# A nanobody against ubiquitin-like protein 5, replacement by replacement

The starting design was a 121-residue nanobody that sat across a helix and the adjoining loop of its target, ubiquitin-like protein 5 from Protostomia. All structures and binding outcomes here were computed, with nothing measured in an assay.

Target sequence: MLEITCNDRLGKKVRVKCNPDDTIGDLKKLIAAQTGTRYDKIVLKKWYTIYKDNIKLADYEIHDGMNIELYYQ

Starting nanobody: DVQLVESGGGLVQPGGSLRLSCAASGFTISTYNMGWFRQAPGKEREFIGSIIKELNEIFYAVSEKGRFTISRDNSKNTLYLQMNSLRPEDTAVYYCAAWDQYGVSPGYKYWGQGTLVTVSS

Structure prediction before any mutation:
Amino acid sequence: MLEITCNDRLGKKVRVKCNPDDTIGDLKKLIAAQTGTRYDKIVLKKWYTIYKDNIKLADYEIHDGMNIELYYQ
Amino acid sequence: DVQLVESGGGLVQPGGSLRLSCAASGFTISTYNMGWFRQAPGKEREFIGSIIKELNEIFYAVSEKGRFTISRDNSKNTLYLQMNSLRPEDTAVYYCAAWDQYGVSPGYKYWGQGTLVTVSS
């Protein structure tokens, strides 16, 4: 189990517990459910990487305590 | 006017069960996304789970190990939280919340006033 911090452009932090075997799409759905947003409007980024929905968190080497950028399109 | 009213809280012994109700008025619950949250004294509000209409799915916080179940009864316009195997750490004020999936701004827009659950010997 991982706990990830998603930071939006307004400085709000969303702490989300998830599993390394979850996909980015699964993570977006968890964020949406927790925050009351539409999952299809969520973009997750780290530096120059835009995370793709079908890829597992583990395959992007996303680890416990990592900070990820949260954007709405 | 949209209104959410929680009920069913009370004092229960460890290992007990409670079913919380959230009666909605001013909108049809089947057209909204709805969820349950709780807040223990001195702690941040904690997500329990929600029903996402568009996905026809119920999402639970990972820390909930199958003890809590969310359901709804559209004929009564009511959301439920069934809590089993209650522990003292489940003591909190429980809130239901709703957001309009077609709304302009993100966030749970509508909140109930909460119902207190106390788990103690």

Numbering runs sequentially along each chain and follows no antibody scheme.

The binder's framework Phe47 and CDR2 residues Ile52 and Phe59 gathered around Ala33 of the target helix, whose backbone formed a hydrogen bond with binder Ser50. From CDR3, Trp99, Pro106, Gly107 and Tyr108 covered the end of that helix and the target's loop residues Gly36 and Thr37. Binder Leu55 rested on target Lys29 and Tyr39, while framework Val62 met target Met1 and Lys17.

## The target's Gly36 loop and nearby helix

Trial 1 changed isoleucine 52 to alanine and tryptophan 99 to leucine, and predicted binding weakened. The original side chains had covered target Ala33 and the Gly36 loop, respectively. The variant could not be placed reliably, so its contacts were unknown and neither replacement could be blamed alone. The starting design remained the current lead.

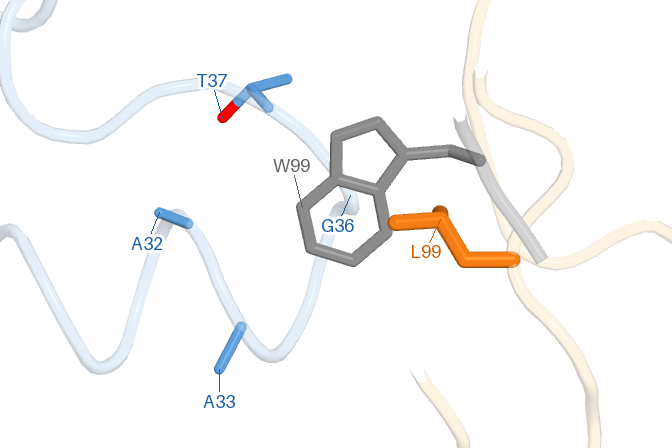
Tryptophan 99 to leucine, with the old side chain gray, the new one orange, and target Ala32, Ala33, Gly36 and Thr37 blue. Here and below, any dashes link polar atoms that lie close in one sampled model; the description keeps to bonds found in a majority of the models.

The tryptophan 99 to aspartate variant in trial 2 was predicted to be neither stronger nor weaker, and was not kept. Aspartate still touched target Gly36 but no longer Thr37, and the pose shifted. Binder Gly107 lost its backbone hydrogen bond to Gly36 while the binder's Asn33, in CDR1, gained one, so gains and losses may have cancelled.

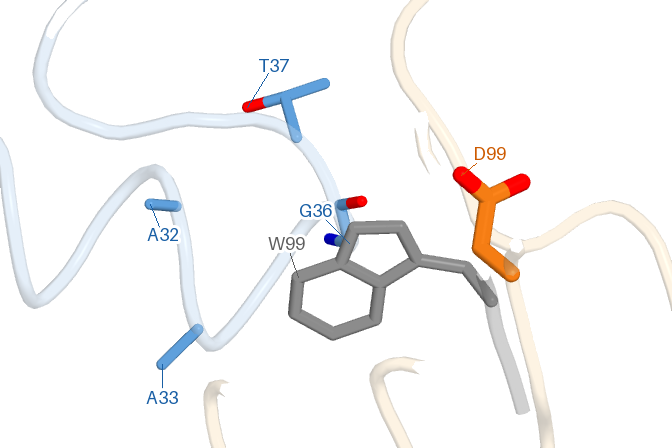
Tryptophan 99 to aspartate beside target Ala32, Ala33, Gly36 and Thr37.

Trial 3 changed tryptophan 99 to serine and valine 104 to aspartate, both in CDR3. What followed was a predicted gain, making this the current lead. Serine gave up tryptophan's contact with target Thr37 but hydrogen-bonded to the backbone of Gly36, a natural role for a small hydroxyl beside an exposed loop. Binder Gln101 took up contact with Thr37. Position 104 had no consistent target partner before or after, though this trial alone could not divide the credit.

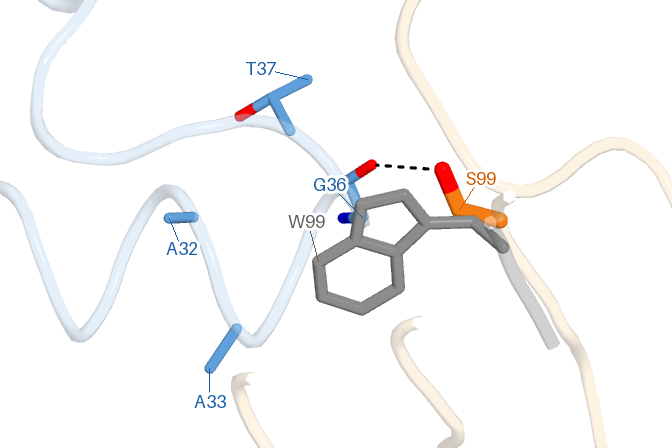
Tryptophan 99 to serine beside target Ala32, Ala33, Gly36 and Thr37.

## The helix face around target Ala33

With isoleucine 52 to glutamate and proline 106 to glutamate in trial 4, modelled binding weakened. Ile52 had lain against target Lys29, Ala33 and Tyr39, whereas Pro106 had only grazed Thr37. Neither glutamate found a lasting partner, and the binder also lost the Ser50 hydrogen bond and Leu55's packing. A charge probably suited the nonpolar patch at position 52 poorly, but it was not tested alone.

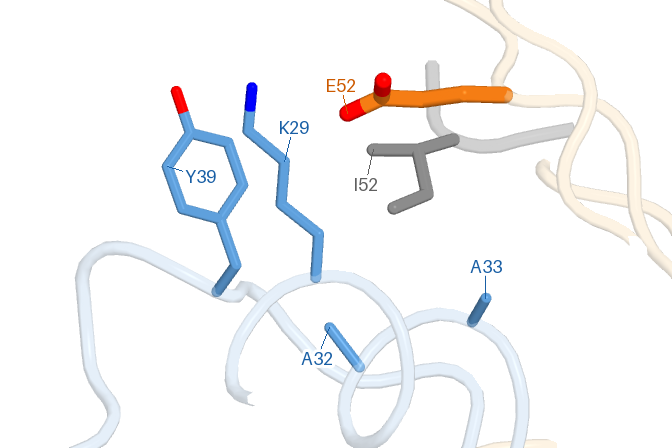
Isoleucine 52 to glutamate near target Lys29, Ala32, Ala33 and Tyr39.

Trial 5 built the tyrosine 108 to threonine variant, a far weaker binder by prediction. Tyrosine had stretched along target Gln34, Thr35 and Gly36, hydrogen-bonding to the Ala33 backbone and pairing its own backbone with that of Thr35. No trustworthy pose emerged with threonine. It also carries a hydroxyl, but presumably lacked the ring's reach and surface.

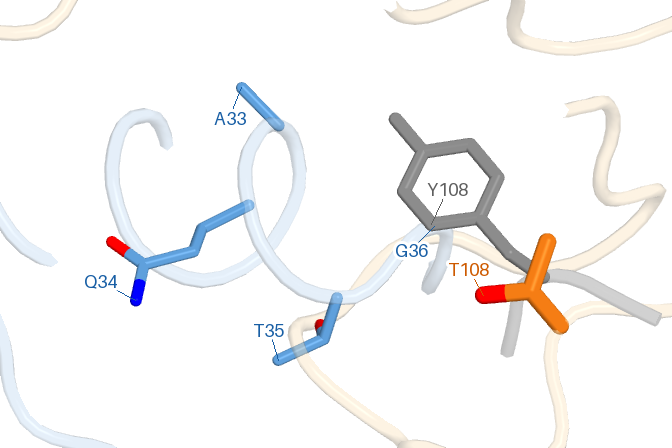
Tyrosine 108 to threonine, laid onto the earlier design's pose, with target Ala33 through Gly36.

Trial 6 changed phenylalanine 59 to isoleucine. The result was stronger predicted binding, and the replacement joined the current lead. Phenylalanine had contacted target Lys29 and Ala33, whereas isoleucine contacted Leu30 and Ala33. Binder Glu57 gained a salt bridge to Lys29, and binder Val62 reached Leu30. The smaller, branched side chain may have fitted the helix better while leaving the lysine room to pair.

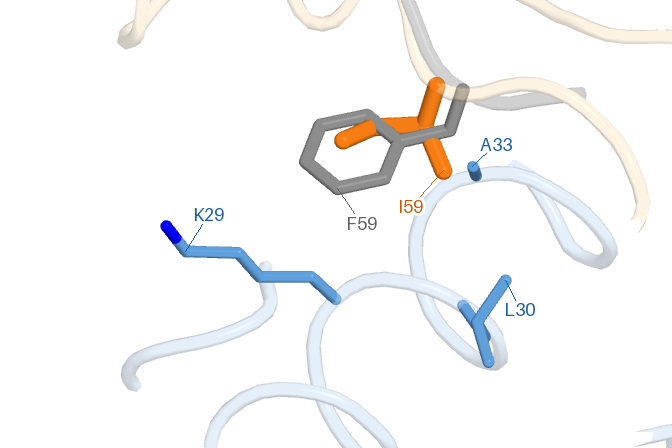
Phenylalanine 59 to isoleucine against target Lys29, Leu30 and Ala33.

With isoleucine 59 to phenylalanine and tyrosine 108 to isoleucine in trial 7, predicted binding fell sharply. The pose was too uncertain to show what became of the contacts along the target helix. Undoing the previous gain probably cost something, and isoleucine at 108 could supply neither an aromatic face nor a hydroxyl.

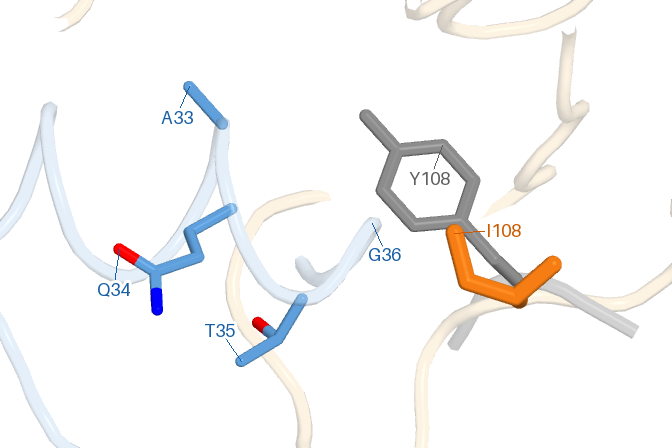
Tyrosine 108 to isoleucine, laid onto the earlier design's pose, with target Ala33 through Gly36.

The trial 8 variant, isoleucine 52 to asparagine plus isoleucine 59 to phenylalanine, was computed to be much weaker than the current lead. Asparagine only brushed target Ala33, where isoleucine had packed. Phenylalanine again traded target Leu30 for Lys29, and binder Glu57 lost its salt bridge. Both replacements plausibly hurt.

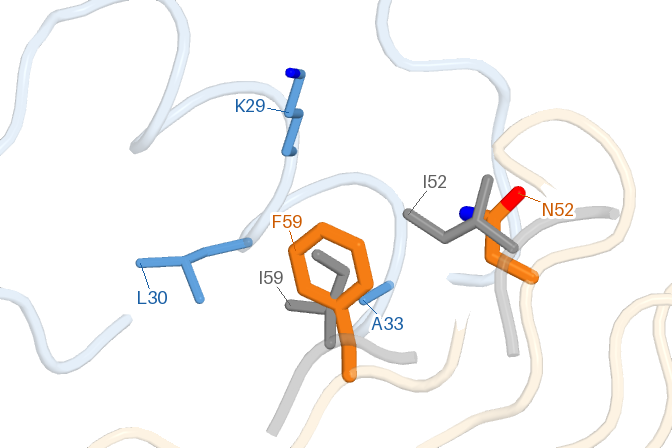
Isoleucine 59 to phenylalanine and isoleucine 52 to asparagine, with target Lys29, Leu30 and Ala33.

## The charged rim and CDR3

Trial 9 changed glutamate 54 to tyrosine in CDR2, and predicted binding suffered. In the current lead, glutamate formed a salt bridge with target Arg38, despite lying near the like-charged Asp40. Tyrosine still leaned on Arg38 but could not pair with its charge, and the bridge from binder Glu57 to target Lys29 also disappeared. Relieving the repulsion apparently did not repay those losses.

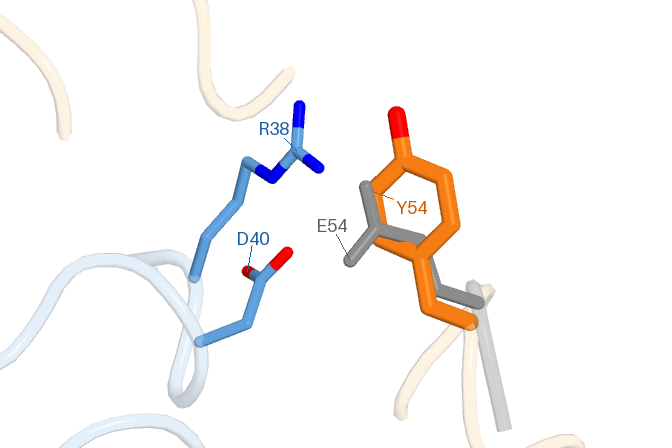
Glutamate 54 to tyrosine beside target Arg38 and Asp40.

With leucine 55 to arginine and tyrosine 108 to histidine in trial 10, modelled binding weakened greatly. Arginine kept leucine's contact with target Tyr39 and added a hydrogen bond there, but brought a positive charge near Lys29. Histidine stayed on target Thr35 and Gly36 without tyrosine's bond to Ala33, and binder Ser50 lost its bond to Ala33 too. Repulsion and lost hydrogen bonds could each have contributed.

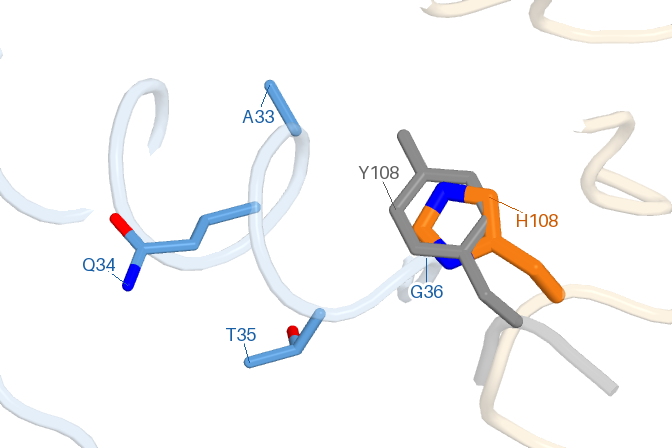
Tyrosine 108 to histidine beside target Ala33, Gln34, Thr35 and Gly36.

Trial 11 returned aspartate 104 to valine, giving a variant predicted to bind about equally well. Neither residue held a steady contact with the target, which pointed to Ser99 as the likely source of the gain in trial 3. The current lead kept Asp104.

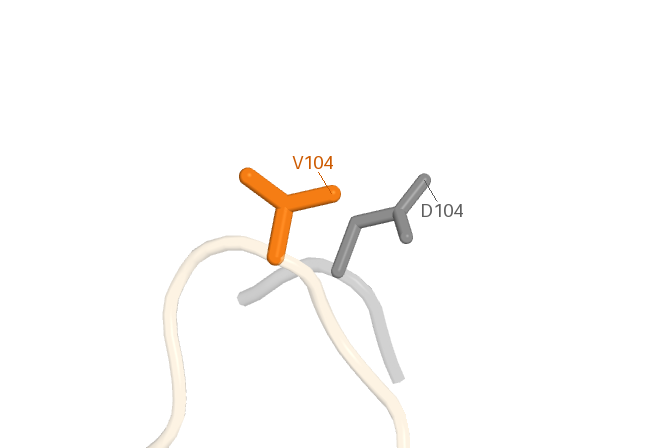
Aspartate 104 to valine, with no target residue close enough to draw.

Trial 12 changed isoleucine 59 to leucine and tyrosine 108 to leucine. A large predicted loss followed. Leu59 touched target Lys29 and Ala33 but missed Leu30, as phenylalanine had. Leu108 preserved the backbone pairing with target Thr35 but lost the Gln34 contact and the hydrogen bond to Ala33. Hydrophobicity alone seemed insufficient at one or both positions.

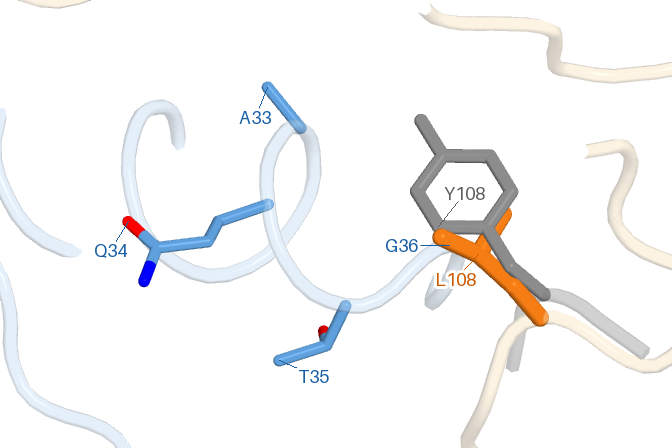
Tyrosine 108 to leucine beside target Ala33, Gln34, Thr35 and Gly36.

## Along the target from Lys29 to Tyr39

With isoleucine 52 to leucine and glutamine 101 to glycine in trial 13, predicted binding held steady, and the current lead stayed. Leucine added target Ala32 to the existing Ala33 contact. In CDR3, glycine gave up glutamine's hydrogen bond to the target's Thr37 backbone and most of its contact with Arg38. A gain on the helix may have offset a loss on the loop.

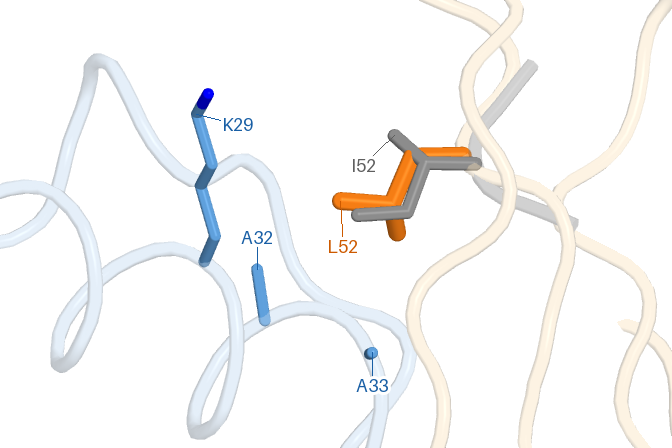
Isoleucine 52 to leucine against target Lys29, Ala32 and Ala33.

The trial 14 variant combined isoleucine 59 to phenylalanine with serine 99 to aspartate and was predicted to be far weaker. Contact with target Leu30 and the binder's Glu57 salt bridge were lost again. Aspartate scarcely reached target Gly36 and lacked serine's hydrogen bond, perhaps because a carboxylate cannot donate one. Matching tryptophan in trial 2 had not shown that aspartate could match serine.

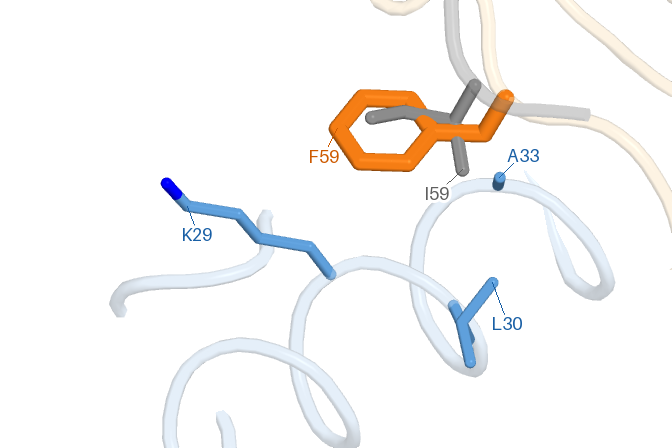
Isoleucine 59 to phenylalanine against target Lys29, Leu30 and Ala33.

Trial 15 changed serine 50 to tyrosine and leucine 55 to lysine, and computed binding was severely impaired. Tyrosine touched target Ala33 without serine's hydrogen bond, and its bulk may explain why binder Ile52 lost contact there. Lysine retained none of leucine's packing on target Lys29 and Tyr39. Like arginine earlier, it was tested only in a pair, so the case against positive charge at 55 remained suggestive.

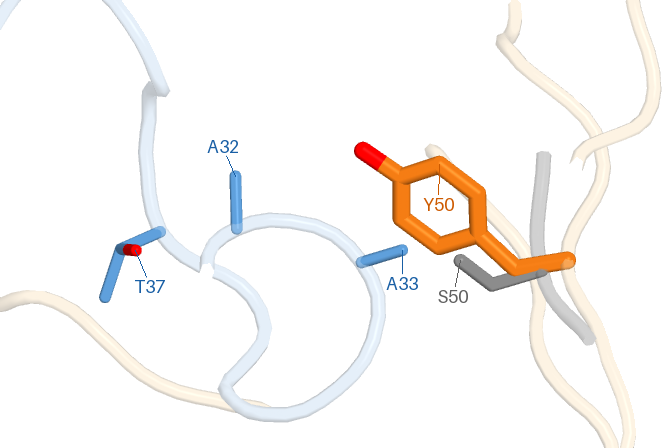
Serine 50 to tyrosine near target Ala32, Ala33 and Thr37.

With leucine 55 to isoleucine and glycine 107 to valine in trial 16, predicted binding weakened. Isoleucine kept leucine's target partners, Lys29 and Tyr39. Valine lost glycine's backbone hydrogen bond to target Gly36 and only skimmed Lys12 and Thr35. That made position 107 the likelier cause, since glycine allows backbone shapes that valine resists.

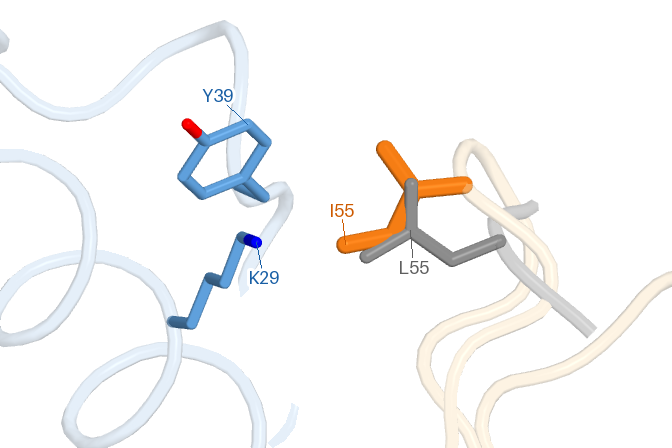
Leucine 55 to isoleucine beside target Lys29 and Tyr39.

Trial 17 built the isoleucine 52 to leucine and glutamine 101 to threonine variant. It was the stronger binder by prediction and became the current lead. Leucine spread beyond target Ala33 to Lys29 and Ala32. Threonine lay against target Thr37 and Arg38, while binder Asn33 took over glutamine's hydrogen bonding to the Thr37 backbone. This variant differed from that of trial 13 only at 101, so threonine was favored over glycine, though leucine's own contribution remained unresolved.

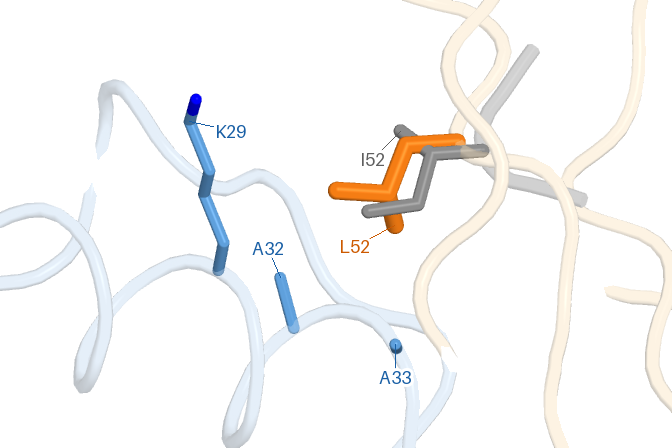
Isoleucine 52 to leucine with target Lys29, Ala32 and Ala33.

Trial 18 changed glutamate 54 to tryptophan and glutamate 57 to glutamine, both in CDR2. What followed was weaker predicted binding. Tryptophan settled on target Arg38, which Glu54 now only grazed, but neutral glutamine could not maintain the salt bridge to target Lys29. The lost charge pair may have outweighed the added packing.

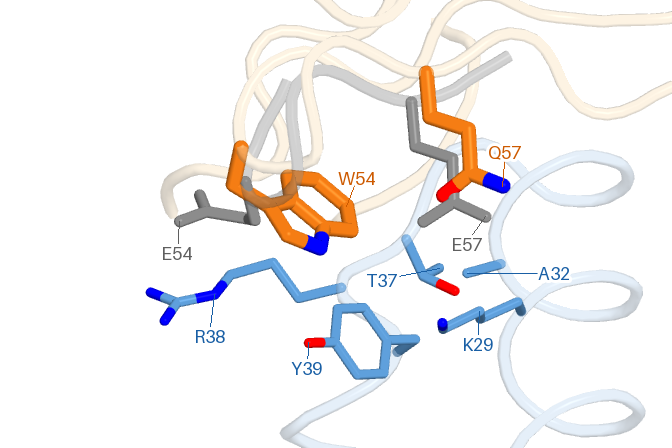
Glutamate 54 to tryptophan and glutamate 57 to glutamine, with target Lys29, Ala32, Thr37, Arg38 and Tyr39.

With isoleucine 59 to asparagine in trial 19, modelled binding dropped steeply. Isoleucine had spanned target Lys29, Leu30 and Ala33, but asparagine kept only Ala33, and binder Tyr108 stopped packing on that alanine. Because the two side chains are broadly similar in size, this single replacement argued for a nonpolar residue at 59.

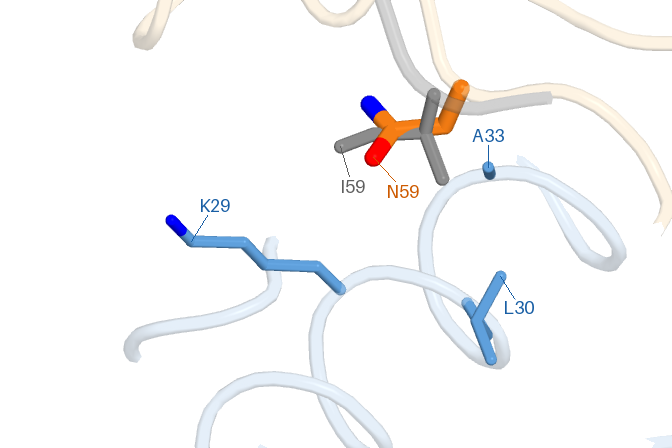
Isoleucine 59 to asparagine against target Lys29, Leu30 and Ala33.

## The interface as a whole

The best design came from trial 17. It had a confidently modelled interface and was predicted to bind far better than the start. It carried isoleucine 52 to leucine, phenylalanine 59 to isoleucine, tryptophan 99 to serine, glutamine 101 to threonine and the apparently neutral valine 104 to aspartate.

Final nanobody: DVQLVESGGGLVQPGGSLRLSCAASGFTISTYNMGWFRQAPGKEREFIGSILKELNEIIYAVSEKGRFTISRDNSKNTLYLQMNSLRPEDTAVYYCAASDTYGDSPGYKYWGQGTLVTVSS

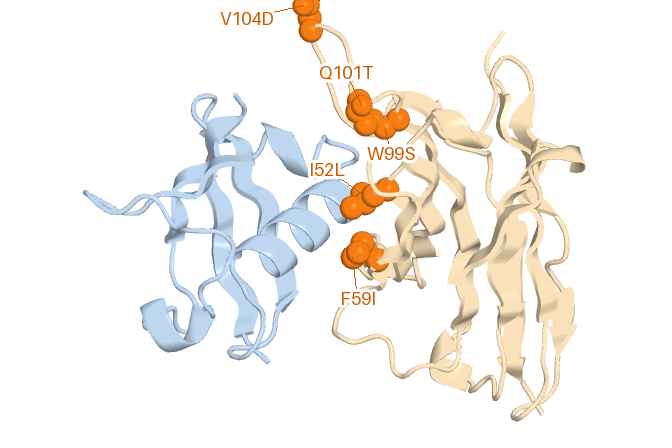
The whole final complex, with the target pale blue, the binder pale orange and side chains that differ from the start as orange spheres.

The predictions favored a binder that surrounded target Ala33 with nonpolar side chains while hydrogen-bonding to its backbone. On the binder, that meant Phe47, leucine or isoleucine at 52 and isoleucine at 59, with Ser50 and Tyr108 supplying the hydrogen bonds. Every variant lacking Tyr108 was predicted to be far weaker.

Along the target's loop from Gly36 to Arg38, the preferred binder residues were a small hydrogen bond donor at 99, threonine at 101 and glycine at 107. At the rim, the predictions favored binder Leu55 on target Lys29 and Tyr39, and binder glutamates at 57 and 54 facing target Lys29 and Arg38, respectively.

The clearest things to avoid, each shown by a single replacement, were an aromatic ring or a polar amide at 59, a short side chain at 108 and tyrosine in place of Glu54. Paired replacements also argued, less firmly, against small or polar residues at 52, positive charge at 55, loss of the charge at 57 and added bulk at 50 or 107.